# Tuning a helical minibinder against an HxlR-type protein

The target is an HTH hxlR-type domain-containing protein from Pseudomonadota.

Target sequence: MSTPSPEAVQFAKSAINEAMDILQRRWTLRLLWELKGATLTFRALQAQCGEVSPSVLNQRLAELREAGLVERGEGGYALTSMGVELTTAFSPLTAWAVRWKQSREA

Starting minibinder sequence: SIYLTEEQLEALAESLAESFIAENPGIADEDDNDAIEKLFASLNEVRAGFEPYLENEDDVQMAVDLKDLAYYIFLAKVKQ

Nothing here was measured: the structures and the outcomes are all computed predictions.

## The start of helix 2

The first mutant is Asp32Glu, and its predicted engagement of the target intensifies over that of the starting design. Asp32, at the start of the binder's second helix, has no lasting contact with the target. Glutamate carries the same charge one methylene further out, which seems to be enough for it to lie against target Arg43 and form a salt bridge.

The neighbouring acids rearrange as well: binder Glu30 gives up Arg43, and binder Asp31 gains a salt bridge to target Arg72. Further along, binder Phe40 loses touch with target Phe42. Glu32 is carried forward, and this mutant becomes the reference, the best design so far.

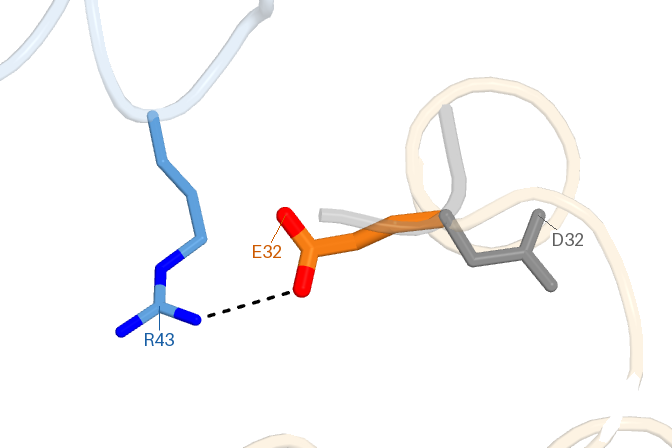
Asp32Glu beside target Arg43, with the old side chain in gray, the new one in orange and the target residue in blue. In every panel, a dashed line is a polar contact in that particular model; a bond that most other predictions lack is treated as absent in the text.

Next is Asn33Phe + Met62Thr + Val64Lys, and the computed verdict is an impaired binder. In the reference, binder Asn33 rests against target Thr41 and Arg72 and hydrogen-bonds to the backbone of target Phe42. Phenylalanine reaches the target's Arg72, Gly76 and Tyr77, but its ring cannot supply that bond. On binder helix 3, position 62 stays out of contact, while Lys64 meets target Val56.

Elsewhere, binder Glu37 loses its salt bridge to target Arg72, and binder Asp68 fits less closely against target Ser53. These losses apparently outweigh new hydrogen bonds from binder Glu32 and the return of binder Phe40 to target Phe42, though no single replacement can be blamed. The reference stays.

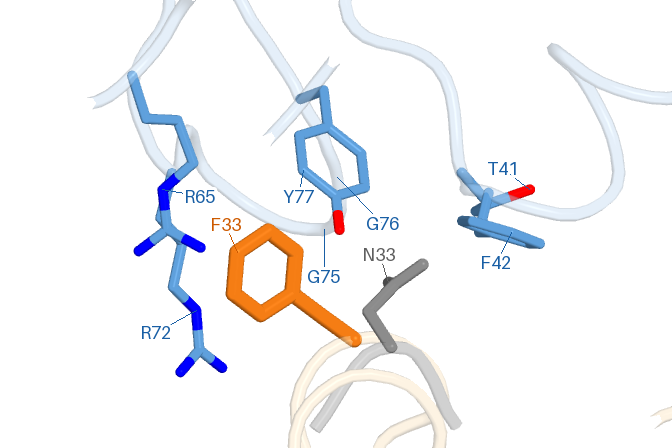
Asn33Phe among target residues including Thr41, Phe42, Arg72, Gly76 and Tyr77.

## Where helices 2 and 3 meet target Ser53 to Asn58

My read on Glu37Gln + Asp68Val + Leu75Glu is a large loss in predicted affinity. In the reference, binder Glu37 pairs with target Arg65 and Arg72, binder Asp68 hydrogen-bonds to target Ser53 and Ser55, and binder Leu75 leans on target Arg43. The mutant cannot be placed reliably on the target, so there are no new contacts to inspect. Removing the charge at 37 and the hydrogen-bond acceptors at 68 could each be costly, and an acid offered to Arg43 does not rescue the combination.

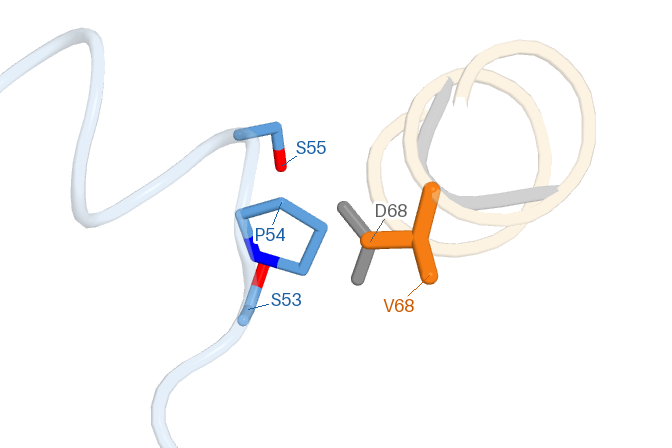
Asp68Val near target Ser53, Pro54 and Ser55, with the mutant laid onto the reference pose.

With Asn33Ser + Phe40Tyr + Val64Leu, modelled engagement of the target wanes. Binder Ser33 keeps the hydrogen bond to the backbone of target Phe42, but the smaller side chain no longer rests on target Thr41 and Arg72. On helix 2, binder Tyr40 adds hydrogen bonds to target Ser55 while giving up the phenylalanine's contact with target Pro54. Binder Leu64 reaches target Ser55 and Val56, and binder Asp68 again loses its close fit to target Ser53. The added contacts seem not to repay the lost packing, and none of these replacements is kept.

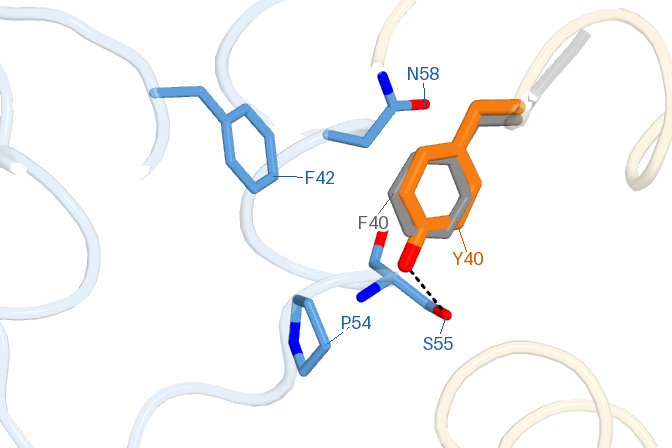
Phe40Tyr with target Phe42, Pro54, Ser55 and Asn58.

For Asp34Glu + Phe40Tyr + Val64His, the predicted verdict is a weaker binder. Binder Glu34 preserves the aspartate's salt bridge to target Arg72. This time binder Tyr40 holds on to target Pro54, Ser55 and Asn58 and bonds to the Ser55 backbone, and binder His64 also bonds to Ser55.

The losses fall on unchanged residues: binder Asn33 leaves target Arg72, and binder Asp68 loses both its hydrogen bond and its packing with target Ser53. I suspect that new partners around Ser55 disturb Asp68, although neither mutant containing Tyr40 tests it alone.

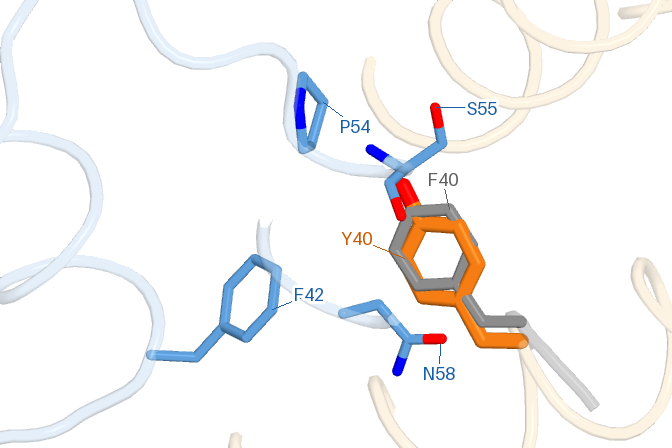
Phe40Tyr in this combination, shown against target Phe42, Pro54, Ser55 and Asn58.

I read Glu32Asp + Glu37Asp + Asp68Glu as a steep drop in expected affinity. Every charge is conserved, so the difference lies in side-chain length and shape. Binder Asp32 loses target Arg43, undoing the earlier gain. Binder Asp37 still pairs with target Arg65 and Arg72, but trades a hydrogen bond to target Tyr77 for one to Asn58. Binder Glu68 keeps target Pro54 and Ser55 and lets go of Ser53.

The binder's Asp31 and Lys67 also lose their partners. Having the matching charge is evidently not enough on this surface, where the placement of each carboxylate appears to matter too.

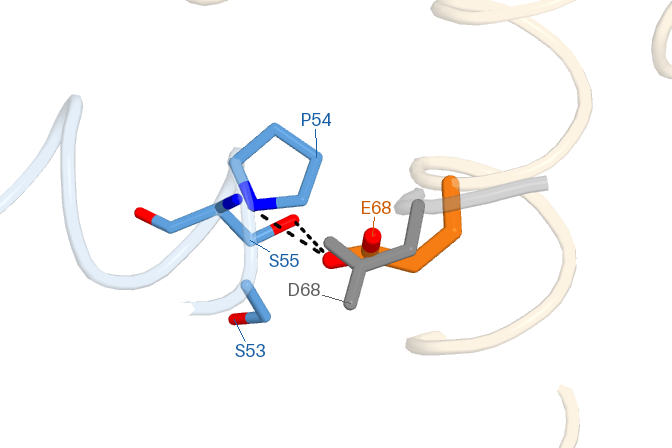
Asp68Glu beside target Ser53, Pro54 and Ser55.

## Helix 3 and the binder's tail

Predicted engagement by the Lys79Phe mutant persists essentially unchanged. Binder Lys79, in the tail after helix 3, only grazes target Arg43, and phenylalanine does the same. One might expect a benefit from removing a positive charge near an arginine, but the position is probably too peripheral to matter much. The reference keeps its lysine.

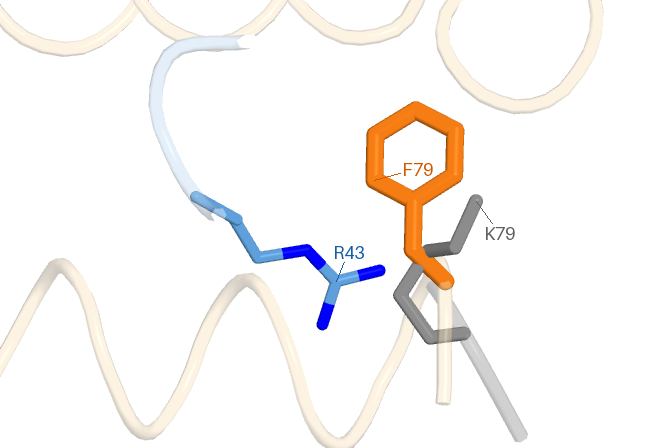
Lys79Phe near target Arg43.

On Val64Asn + Asp68Tyr + Tyr72Arg, the computed verdict is a severely impaired binder. All three positions lie along helix 3. In the reference, Val64 brushes target Ser53 and Ser55, Asp68 bonds to both, and binder Tyr72 lies against target Pro54 while bonding to target Gln46.

No dependable bound arrangement emerges for the mutant. A bulky ring at 68 would be unlikely to reproduce the aspartate's hydrogen bonds, and the new arginine brings positive charge toward an arginine-rich surface, but these effects cannot be separated here.

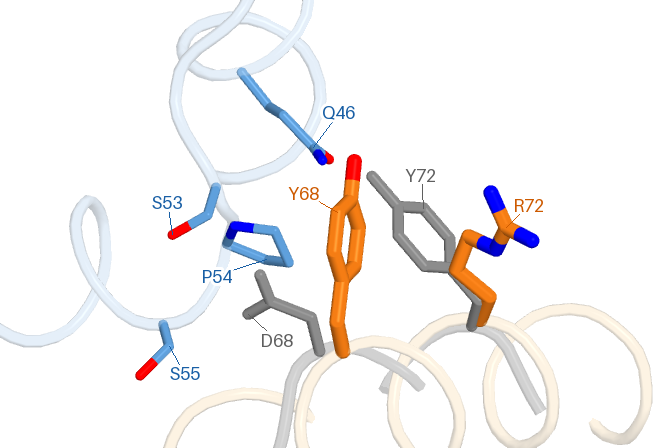
Asp68Tyr and Tyr72Arg with target Gln46, Ser53, Pro54 and Ser55.

My read on Asp68Leu alone is a large fall in predicted affinity, with no trustworthy placement on the target. This mutant isolates position 68. The binder's aspartate sits against target Ser53 and Pro54, accepting hydrogen bonds from the Ser53 and Ser55 hydroxyls and from the Ser55 backbone.

Target Pro54 and Ser55 begin a helix, and the exposed backbone amides at a helix start are a classic site for a carboxylate. Leucine has a similar branched shape but no acceptors, so it would probably cover those donors without satisfying them.

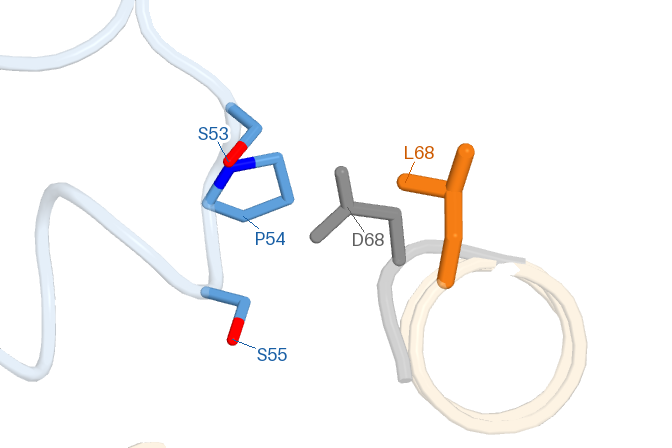
Asp68Leu with target Ser53, Pro54 and Ser55.

With Asp31Gln + Leu75His + Lys79Phe, engagement is predicted to weaken. In the binder loop before helix 2, neutral Gln31 gives up the salt bridge to target Arg72 and merely skims target Glu74. Binder His75 lies against target Arg43 as the leucine does, while Phe79 finds no stable partner. Binder Glu32, though unchanged, loses its hold on Arg43. Since Lys79Phe makes little difference alone, the replacements at 31 and 75 are the likelier causes, perhaps through the lost salt bridges.

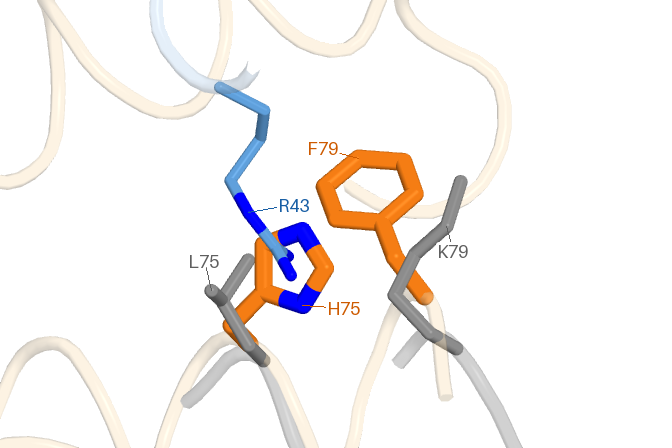
Leu75His and Lys79Phe around target Arg43.

For Gln8Glu + Leu54Ile + Lys67Met, the predicted verdict is an improved binder. Binder positions 8, in helix 1, and 54, in a loop, have no persistent target contact before or after. On helix 3, Met67 rests against target Ser55 just as Lys67 does, so the contacts do not explain the gain.

The replacements at 8 and 67 both make the binder more negative, which might suit the target's arginines, and subtle effects on the binder's own fold are also possible. None can be credited individually. All three join Glu32 in the new reference.

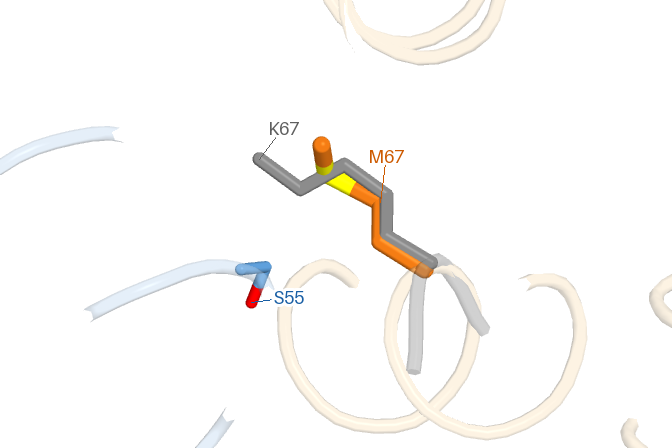
Lys67Met next to target Ser55.

## The aromatic patch and its charged rim

I read Phe40Met + Asp68Glu + Tyr71Phe as a major loss of modelled affinity. Binder Met40 retains target Pro54, Ser55 and Asn58 but misses target Phe42, which Phe40 touches in the current reference. Binder Phe71 keeps the tyrosine's packing and adds target Arg43, yet without a hydroxyl it cannot bond to target Gln46.

Binder Glu68 touches only target Pro54, with all of the aspartate's hydrogen bonds gone. Binder Glu32 also leaves target Arg43, and binder Tyr72 leaves Pro54. Both mutants carrying Glu68 fare very badly, which suggests it is too long for the site, although other replacements accompany it each time.

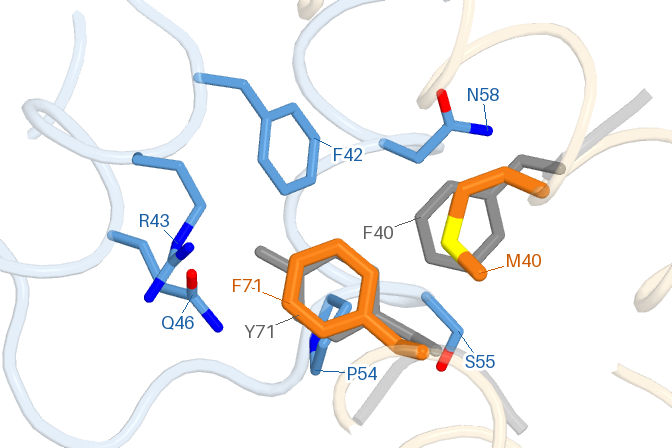
Tyr71Phe and Phe40Met with target Phe42, Arg43, Gln46, Pro54, Ser55 and Asn58.

Computed engagement by Asp34Pro + Glu37Arg + Tyr72Phe falls away sharply, and the mutant has no credible docked position. In the reference, binder Asp34 pairs with target Arg72, and binder Glu37 engages target Arg65, Arg72 and Tyr77. An arginine at 37 would face like charges there. Proline at 34 removes another acid and may alter the first turn of helix 2, while phenylalanine at binder position 72 lacks the hydroxyl that bonds to target Gln46. Charge reversal is my main suspect, but it is not tested alone.

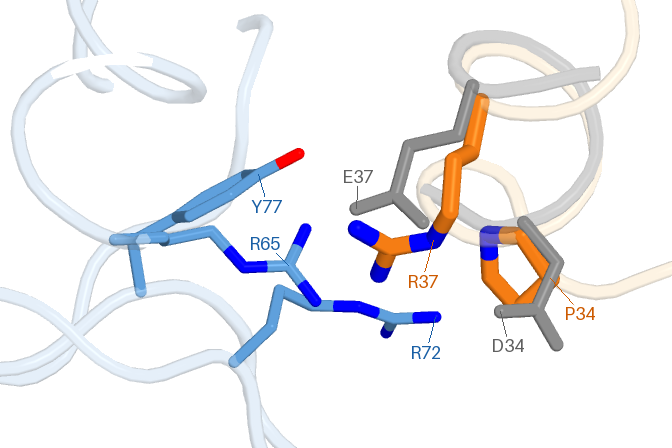
Glu37Arg and Asp34Pro near target Arg65, Arg72 and Tyr77, with the mutant laid onto the reference pose.

The predicted verdict on Asp31Glu is an equivalent binder. Either acid forms the salt bridge to target Arg72, presumably because the binder loop and the long arginine side chain can absorb an extra methylene. Compare binder position 32, where the same lengthening creates a contact that was missing. Here the aspartate already reaches its partner, and the reference keeps it.

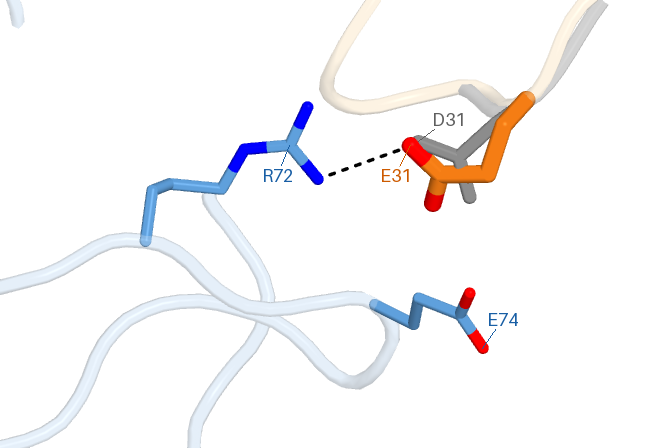
Asp31Glu with target Arg72 and Glu74.

My read on Glu32Tyr + Asn44Tyr + Val64Ser is a much lower predicted affinity. Binder Tyr32 still lies along target Arg43, but offers a neutral hydrogen bond in place of the salt bridge. Binder Asn44, on helix 2, only brushes target Asn58, and tyrosine there adds just glancing contacts with target Ser55 and Gln59. Binder Ser64 hardly reaches Ser55, and binder Asp68 once more loosens against target Ser53. Losing the charge pair at 32 plausibly contributes, though it may not account for the whole drop.

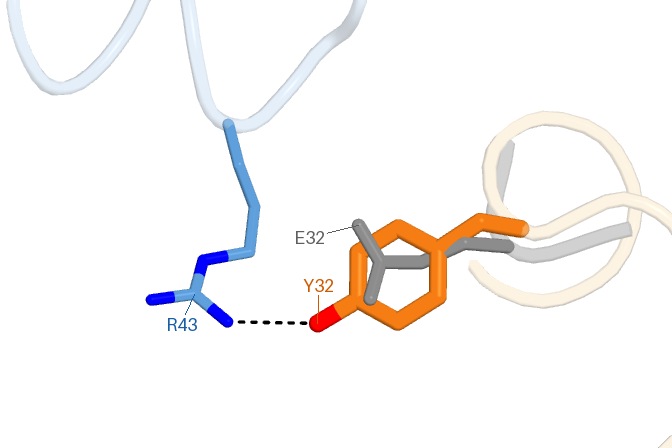
Glu32Tyr beside target Arg43.

With Tyr71Glu, modelled engagement declines drastically, leaving no reliable complex to examine. In the reference, binder Tyr71 projects from helix 3 to lie against target Phe42, Gln46 and Pro54, and it hydrogen-bonds to Gln46. Glutamate removes that broad ring and would put a charge against a largely nonpolar patch. Whatever help negative charge gives near the target's arginines, it apparently cannot substitute for this packing. The reference is retained.

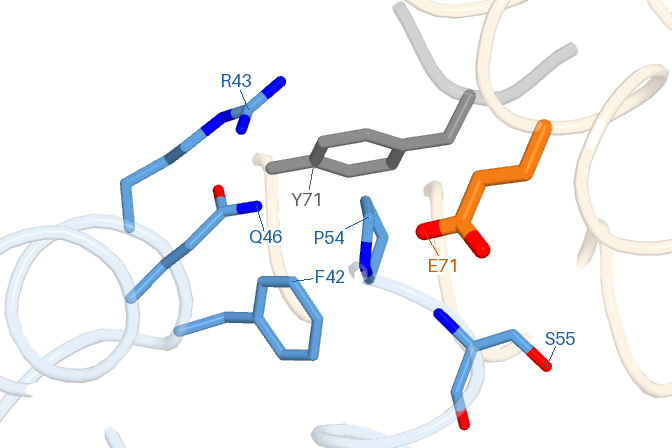
Tyr71Glu with target Phe42, Arg43, Gln46, Pro54 and Ser55.

## The interface as a whole

The best design of the run is Gln8Glu + Asp32Glu + Leu54Ile + Lys67Met. It is predicted to bind better than the starting design, and its interface is modelled with confidence.

Final sequence: SIYLTEEELEALAESLAESFIAENPGIADEDENDAIEKLFASLNEVRAGFEPYIENEDDVQMAVDLMDLAYYIFLAKVKQ

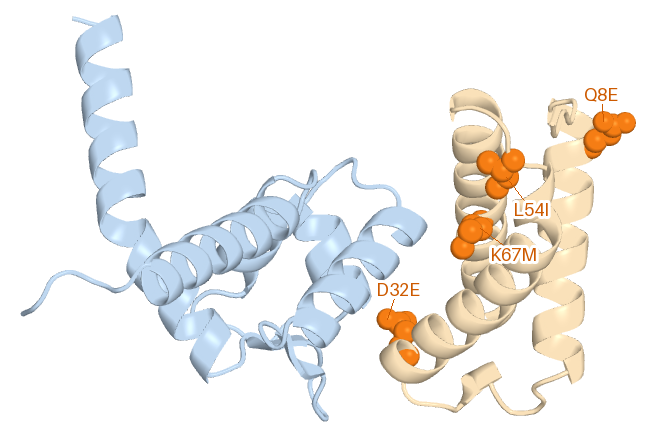
The whole final complex, with the target in pale blue, the binder in pale orange and the side chains that differ from the start as orange spheres.

The predictions favor a binder anchored by Asp68 and Tyr71, the two positions where a single replacement proves very costly. Position 68 appears to need a short carboxylate for target Ser53 and Ser55, and position 71 an aromatic ring over target Phe42 and Pro54. Binder Ile36, Phe40, Tyr72 and Leu75 extend the packing, the tyrosine hydroxyls bond to target Gln46, and binder Asn33 bonds to the target backbone. Support for these comes from modelled contacts and combined mutants, so it is less direct.

Around that centre, the predictions favor acids that reach the target's arginines: glutamate at binder position 32 for Arg43, glutamate at 37 for Arg65 and Arg72, and acids at 31 and 34 for Arg72. Position 31 accepts either acid, position 79 accepts lysine or phenylalanine, and Met67 is favored as part of a set with Glu8 and Ile54.

They disfavor a hydrophobic or longer side chain at binder position 68, an acid at 71, and combinations that neutralize or reverse the acids facing the arginines. Binder Val64 also deserves caution, since every mutant that replaces it does worse, always alongside other changes. New contacts near target Ser55 seem to be a poor trade when they loosen the fit of binder Asp68.